# Designing a nanobody against a bacterial ArsR family regulator

An arginine stands out at the binding site on this bacterial ArsR family transcriptional regulator, offering a positive charge beside a largely nonpolar helical surface. Every structure here, and every verdict on whether a swap helps, hurts or leaves binding alone, is computed rather than measured.

Target: MPDDEGHPTVEEMELGPVLAALADPLRRRVVRELAAAPDGTARTCSSFGLPVSKATVTHHFRALREAGLVQQVSRGNSRMATLRRADVEQRFPGLLGIVAAEREK

Starting nanobody: EVQLVESGGGLVQPGGSLTLSCAASGSTFNVILFAWYRQAPGKKRELVAGIFSSGITLYMDSVKGRFTISRDNAKNSVYLQMNSLRAEDTAVYYCAAYELRSSDYVYDYWGQGTLVTVSS

Predicted starting complex, target first:
Amino acid sequence: MPDDEGHPTVEEMELGPVLAALADPLRRRVVRELAAAPDGTARTCSSFGLPVSKATVTHHFRALREAGLVQQVSRGNSRMATLRRADVEQRFPGLLGIVAAEREK
Amino acid sequence: EVQLVESGGGLVQPGGSLTLSCAASGSTFNVILFAWYRQAPGKKRELVAGIFSSGITLYMDSVKGRFTISRDNAKNSVYLQMNSLRAEDTAVYYCAAYELRSSDYVYDYWGQGTLVTVSS
Repeated sequence: MPDDEGHPTVEEMELGPVLAALADPLRRRVVRELAAAPDGTARTCSSFGLPVSKATVTHHFRALREAGLVQQVSRGNSRMATLRRADVEQRFPGLLGIVAAEREK
Repeated sequence: EVQLVESGGGLVQPGGSLTLSCAASGSTFNVILFAWYRQAPGKKRELVAGIFSSGITLYMDSVKGRFTISRDNAKNSVYLQMNSLRAEDTAVYYCAAYELRSSDYVYDYWGQGTLVTVSS
């Protein structure tokens, strides 16, 4: 399946959209959990257990994808999300470490 | 509204130092990050350093150990101390502020820039 779903290139990533995507605490939790997991970990969107509707989960992952924080790929009937760790570190060194170190509130 | 005015640019020899200042006016209560960017001729604008409202800082790899970002809340100002300057640091330096407006909306404010030239 062609992946033309709004994944910016590394060079297209901008800090404003990234900060906007990280402003929501549920989206920060997704990024934090992926950052704490082994590099390349892929999880379904539902596996994060976000306490919101399925439509809202879809919206959150679109925001993460379009900011460049997450890559979504299809595996069979499921969509998997992975952290674009190398790309984010290349564009914004240290940012993932700040997010990963945040204590949950 | 936030307005940003940069100052402190100039001509300096390699190995020299400069301090850039960014004076912010207006309400900065909701600003979550101040940042310095730079743009060399023919290059894309790139993030140099940032300081979160928490005081946490971040730096691009090539400036770590040479540049220090700081904030003076009383003066509503942000500074970039640049030491051990190199020719590749030559650029127009821009101050940016990222304001969390509501929900998922971050608005960015930019200064007009200050030129730093490092040449022997």

Numbering is sequential along each chain and follows no antibody scheme. At the start, that arginine, target Arg27, forms a salt bridge with Asp104 in the binder's CDR3 loop. Binder Ile32, Leu33, Leu47, Tyr98 and Val106 together cover target Leu15, Gly16, Leu19 and Ala20, while binder Phe52, Ile56 and Leu58 gather around target Ile98. Each round alters the incumbent, the best design so far, and is judged against it.

1. D108E is predicted to improve binding and enters the incumbent. Binder Asp108, in CDR3, has no lasting contact, whereas glutamate carries the same charge one carbon farther and grazes target Gly16 and Pro17. Elsewhere, binder Met60 settles against target Pro93. Either the added reach or this adjustment could account for the gain.

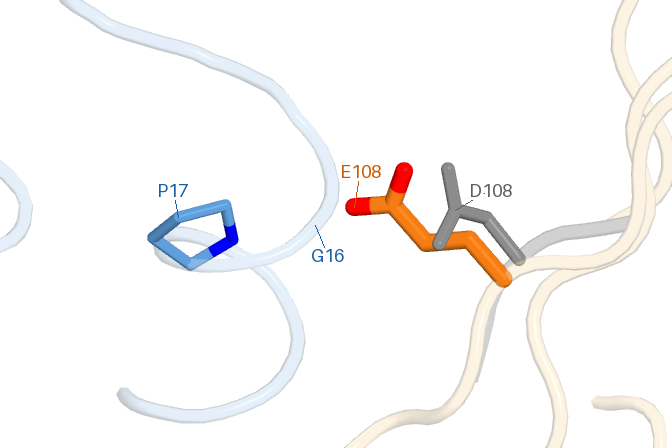
D108E is shown with the old side chain in gray, the new one in orange, and target Gly16 and Pro17 in blue. Throughout, dashed lines are the polar contacts of just the one model drawn; some don't hold up in repeat predictions, and the text doesn't count them.

2. Modelling places I32L about level with the incumbent, so isoleucine stays. Binder Ile32, in CDR1, rests against target Leu19, while the differently branched leucine finds no consistent partner. That particular contact seems to contribute little.

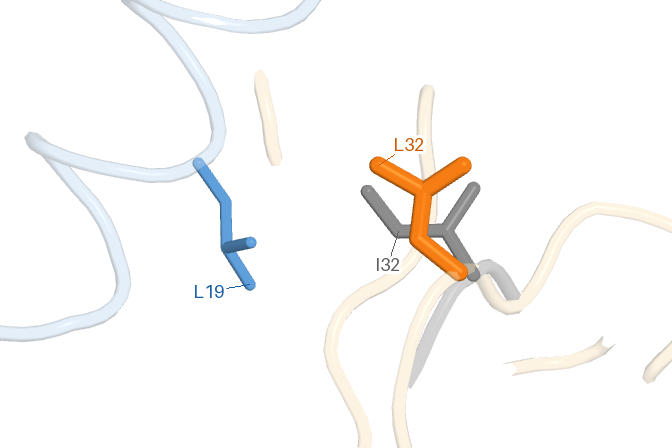
I32L is shown beside target Leu19.

3. Judged against the incumbent, the Y98I+S102K variant's predicted hold is far looser, and it is dropped. Binder Tyr98 lies across target Leu15, Gly16 and Leu19, and binder Ser102 brushes target Ala23. The variant cannot be placed reliably, so its contacts are unknown. Isoleucine may cover the helix less well than a flat ring, but the lysine could also be responsible.

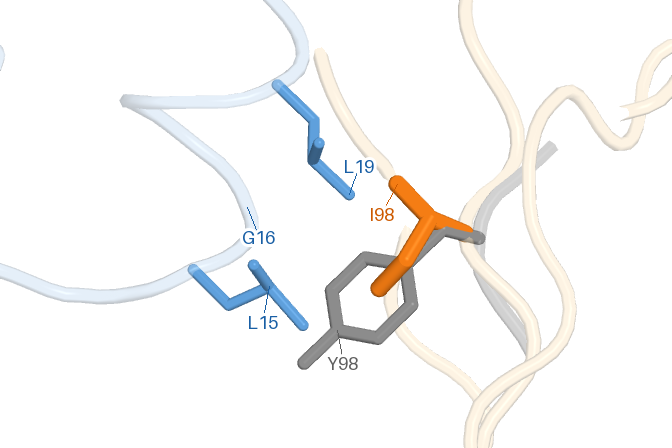
Y98I is shown with target Leu15, Gly16 and Leu19.

4. After S102K+S103G, computed binding deteriorates sharply, and neither swap is kept. Beside Ser102, binder Ser103 hydrogen bonds through its backbone to target Arg27. No dependable complex emerges for the variant. Glycine retains the backbone atoms but may make CDR3 too flexible, and lysine may bring an unwelcome positive charge near the target's arginine.

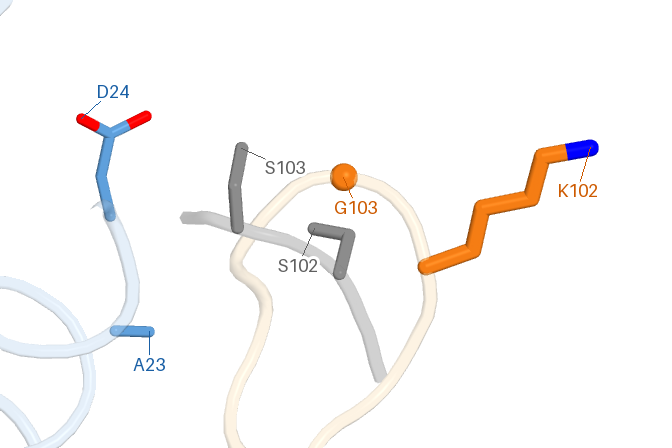
S102K+S103G is laid onto the earlier design's pose, with target Ala23 and Asp24.

5. All told, the F52L+Y98F+D104I variant is expected to bind far more weakly, and the incumbent stands. Binder Phe52 spans target Leu19 and Ile98, and binder Asp104 supplements its salt bridge with a hydrogen bond to target His59. The swaps remove the Phe52 ring, the Tyr98 hydroxyl and the Asp104 charge at once. With the resulting pose uncertain, none can be singled out.

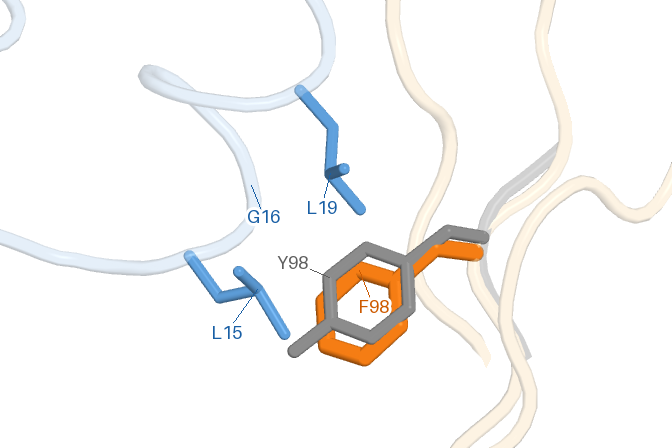
Y98F is shown with target Leu15, Gly16 and Leu19.

6. L58F+Y98W+S102E is predicted to impair binding severely and is set aside. In the incumbent, binder Leu58 only skims target Pro93 and Ile98, as Ser102 does target Ala23, while Tyr98 lies against the helix. Every replacement is larger, so crowding is plausible, but there is no trustworthy pose to confirm it.

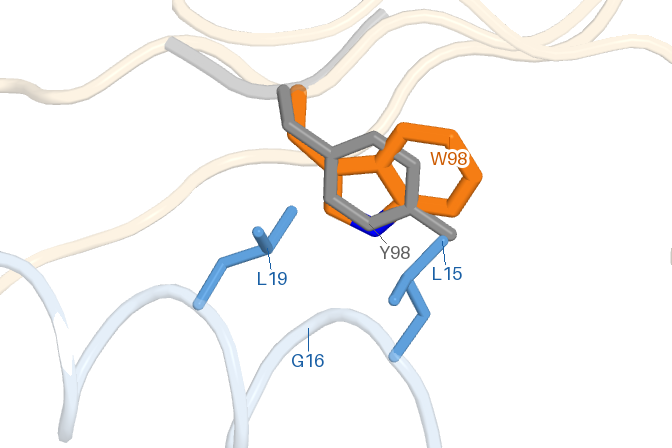
Y98W is shown with target Leu15, Gly16 and Leu19.

7. Computation places F52M+S102W+Y105V far below the incumbent, which carries on. The binder gives up the Phe52 ring against target Leu19 and Ile98 and the Tyr105 ring that grazes target Ala20, while gaining bulk near target Ala23. This may spoil the match of shapes, although where the new side chains sit is unresolved.

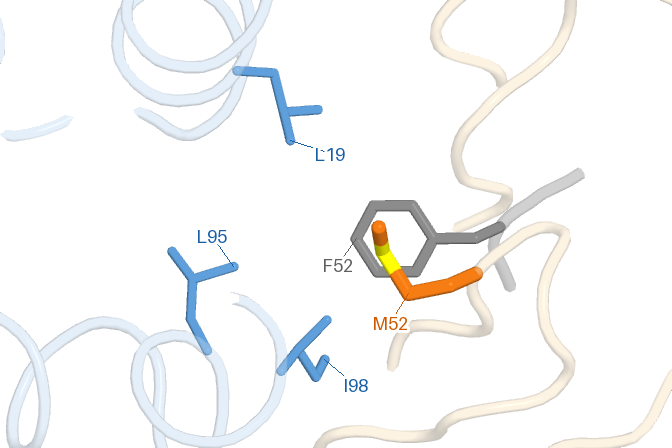
F52M is shown with target Leu19, Leu95 and Ile98.

8. With Y98W alone, the modelled hold on the target is far looser, so tyrosine stays. Here the loss belongs to a single position. Binder Tyr98 covers target Leu15, Gly16 and Leu19, where glycine's lack of a side chain can let a ring approach the helix closely. Tryptophan yields no convincing complex, which suggests that size and shape matter beyond being aromatic. This swap could also suffice to explain round 6.

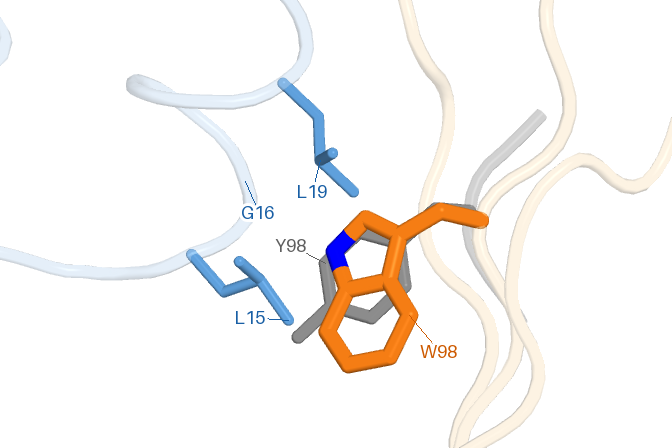
Y98W is shown against target Leu15, Gly16 and Leu19.

9. After R101V+Y107E, predicted binding improves, and both swaps join D108E in the incumbent. Neither CDR3 position has a persistent target contact before or after, so contacts do not explain the gain. The loop becomes more negative, which might suit its approach to target Arg27, or its preferred shape may shift. Neither swap can be credited separately.

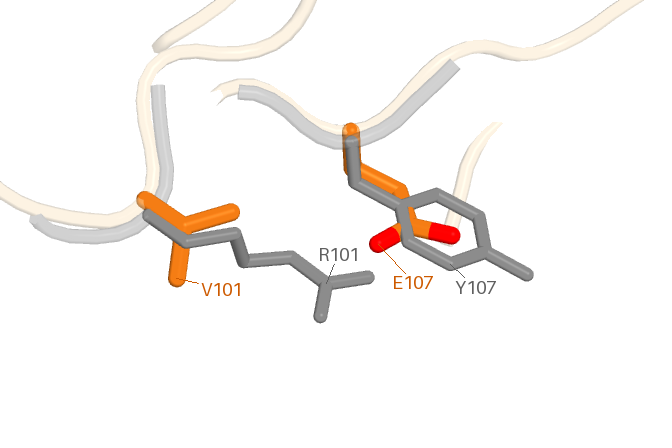
R101V+Y107E is shown with no target residue close enough to draw.

10. The Y105M+E108F variant is expected to bind far more weakly and is discarded. Binder Tyr105 only brushes target Ala20, and binder Glu108 only brushes target Gly16 and Pro17, yet the variant has no reliable placement. These residues may matter through loop shape or charge more than their light contacts suggest.

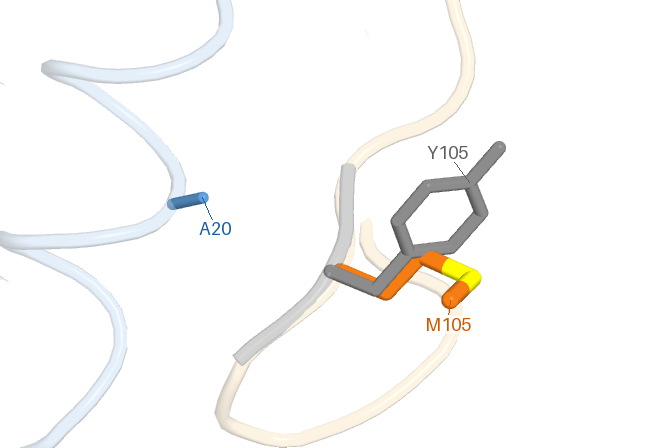
Y105M is shown beside target Ala20.

11. F52E+V106S is predicted to impair binding greatly, leaving the incumbent in place. Binder Phe52 and Val106 both press on target Leu19, and also reach target Ile98 and Ala20 respectively. The variant's pose is unsettled, but a carboxylate and a hydroxyl would probably be costly to bury against this nonpolar surface.

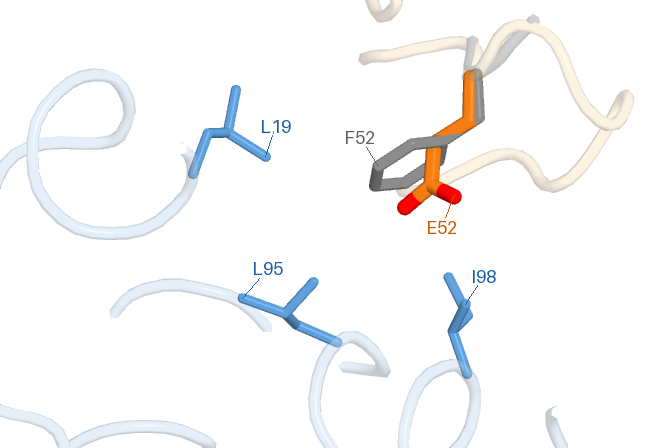
F52E is laid onto the earlier design's pose, with target Leu19, Leu95 and Ile98.

12. Modelling puts L100Y+E108L far below the incumbent, and it goes no further. Binder Leu100 just reaches target Ala23, and tyrosine makes fuller contact there. Meanwhile, leucine at 108 loses the glutamate's light touch on target Gly16 and Pro17. Together with rounds 1 and 10, this suggests that Glu108 is valuable, though the tyrosine may carry a cost of its own.

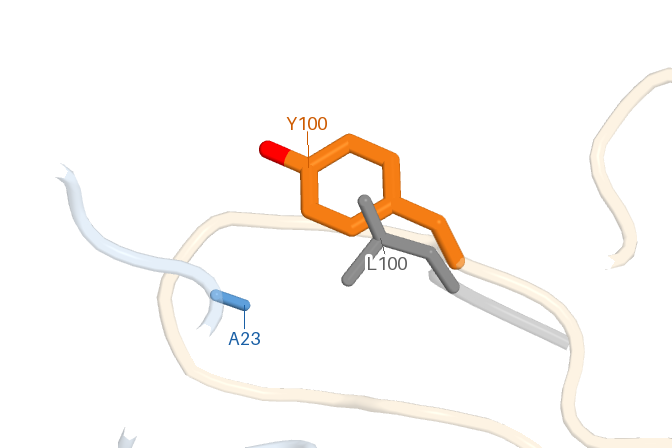
L100Y is shown beside target Ala23.

13. Judged against the incumbent, the L58W+L100W variant's computed hold is far looser, so both leucines remain. Binder Leu58 and Leu100 merely skim target Pro93 and Ala23 respectively, whereas the tryptophans lie against target Ile98 and Ala23. However, binder Met60 loses its contact with target Pro93. The large rings may gain local contact by disturbing the wider fit.

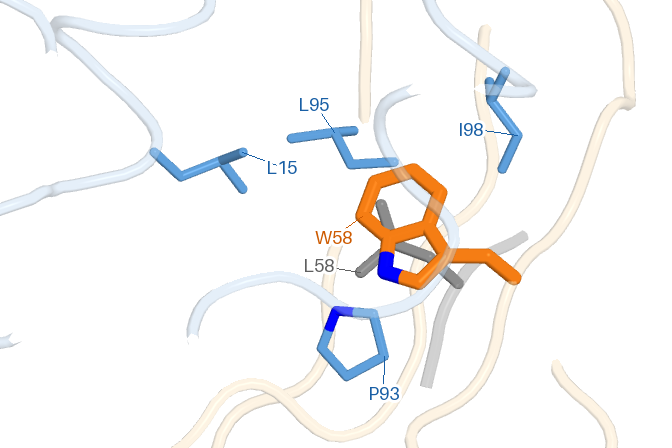
L58W is shown with target Leu15, Pro93, Leu95 and Ile98.

14. After S54N, predicted binding deteriorates, and the incumbent is unchanged. Neither serine nor asparagine at this CDR2 position holds a contact with the target, so the contacts offer no explanation.

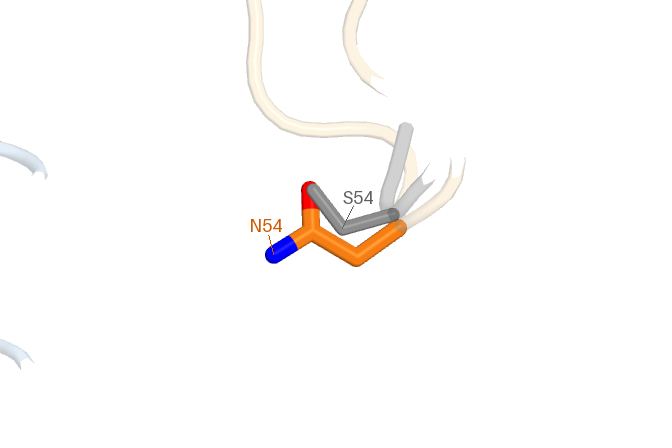
S54N is shown with no target residue near enough to draw.

15. All told, the F52L+Y105V variant is expected to bind far more weakly and is rejected. Leucine at binder position 52 keeps target Ile98 but loses target Leu19, and valine at 105 gives up the slight contact with target Ala20. Binder Met60 also leaves target Pro93, and the hydrogen bonds from binder Ser103 to target Arg27 and binder Asp104 to target His59 disappear. One or both rings may help position the rest of the interface.

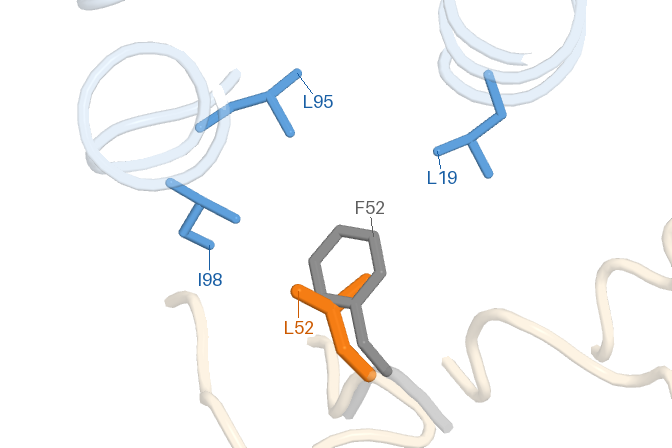
F52L is shown with target Leu19, Leu95 and Ile98.

16. S103M+D104L is predicted to weaken binding sharply and is not adopted. Binder Ser103 and Asp104 supply the polar links to target Arg27 and His59, and the variant finds no credible pose. Leucine resembles aspartate in shape, but its side chain forms neither salt bridges nor hydrogen bonds. Losing the acid is a likely contributor, as in round 5, though neither round isolates it.

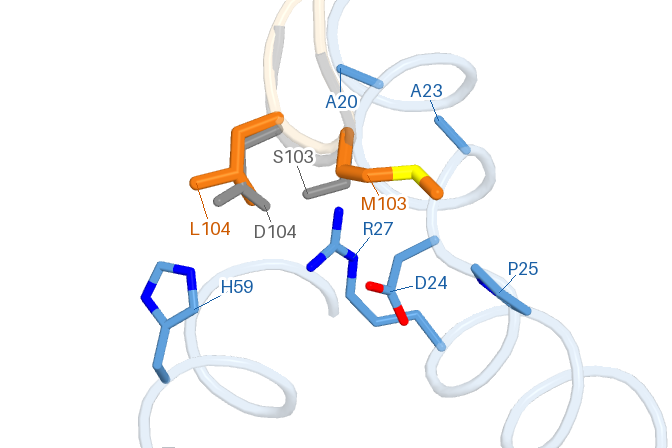
S103M+D104L is shown with target Ala20, Ala23, Asp24, Pro25, Arg27 and His59.

17. Computation places S53N+S54N+I56A above the incumbent, and all three swaps are carried forward. Binder positions 53 and 54 remain without lasting contacts, and alanine at 56 still meets target Ile98. Elsewhere, binder Phe52 gains target Leu95, while binder Leu58 and Leu100 settle against target Ile98 and Ala23 respectively. A smaller residue at 56 may allow closer seating, but the credit belongs to the combination, which includes a swap that was unfavorable alone in round 14.

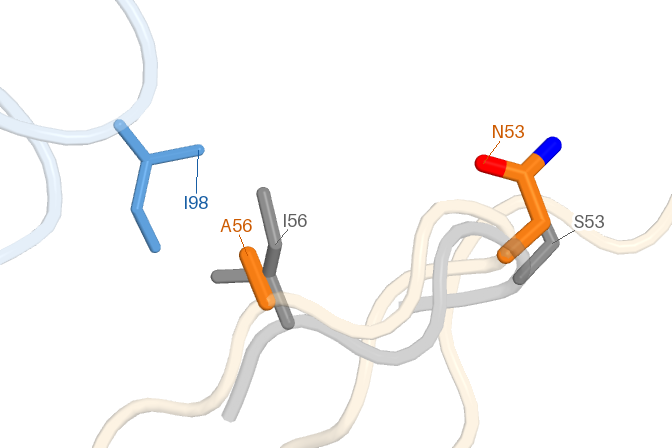
S53N+I56A is shown with target Ile98.

The best design overall is D108E+R101V+Y107E+S53N+S54N+I56A. It is predicted to bind far better than the starting nanobody, and its interface is modelled with confidence.

Final nanobody: EVQLVESGGGLVQPGGSLTLSCAASGSTFNVILFAWYRQAPGKKRELVAGIFNNGATLYMDSVKGRFTISRDNAKNSVYLQMNSLRAEDTAVYYCAAYELVSSDYVEEYWGQGTLVTVSS

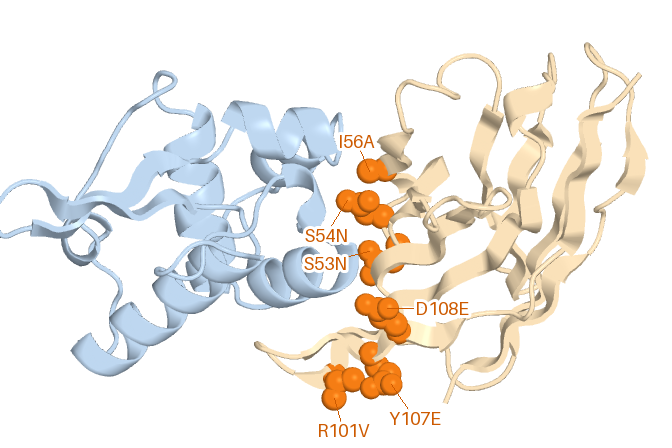
The whole final complex is shown with the target in pale blue, the binder in pale orange, and side chains that differ from the start as orange spheres.

Against this target, the predictions favor a closely fitted nonpolar surface with a polar anchor. Binder Tyr98, over target Leu15, Gly16 and Leu19, has the clearest support, since even tryptophan substitutes poorly. Aliphatic binder residues Leu33, Leu47 and Val106 share that patch, while position 32 accepts isoleucine or leucine. The ring of binder Phe52 bridges target Leu19, Leu95 and Ile98, accompanied by modest nonpolar side chains at 56 and 58, with binder Met60 on target Pro93 and binder Leu100 on target Ala23. The anchor is an acid at binder position 104 facing target Arg27 and His59, helped by the backbone of binder Ser103. At the binder's margins, the predictions prefer glutamate at 108 and the pairing of Val101 with Glu107.

The remaining cautions come from combined swaps and are less certain for any one position. The predictions favor keeping the binder's rings at 52 and 105 and its serines at 102 and 103, and avoiding polar side chains at 52 and 106, large aromatics at 58 and 100, and nonpolar replacements for the acids at 104 and 108.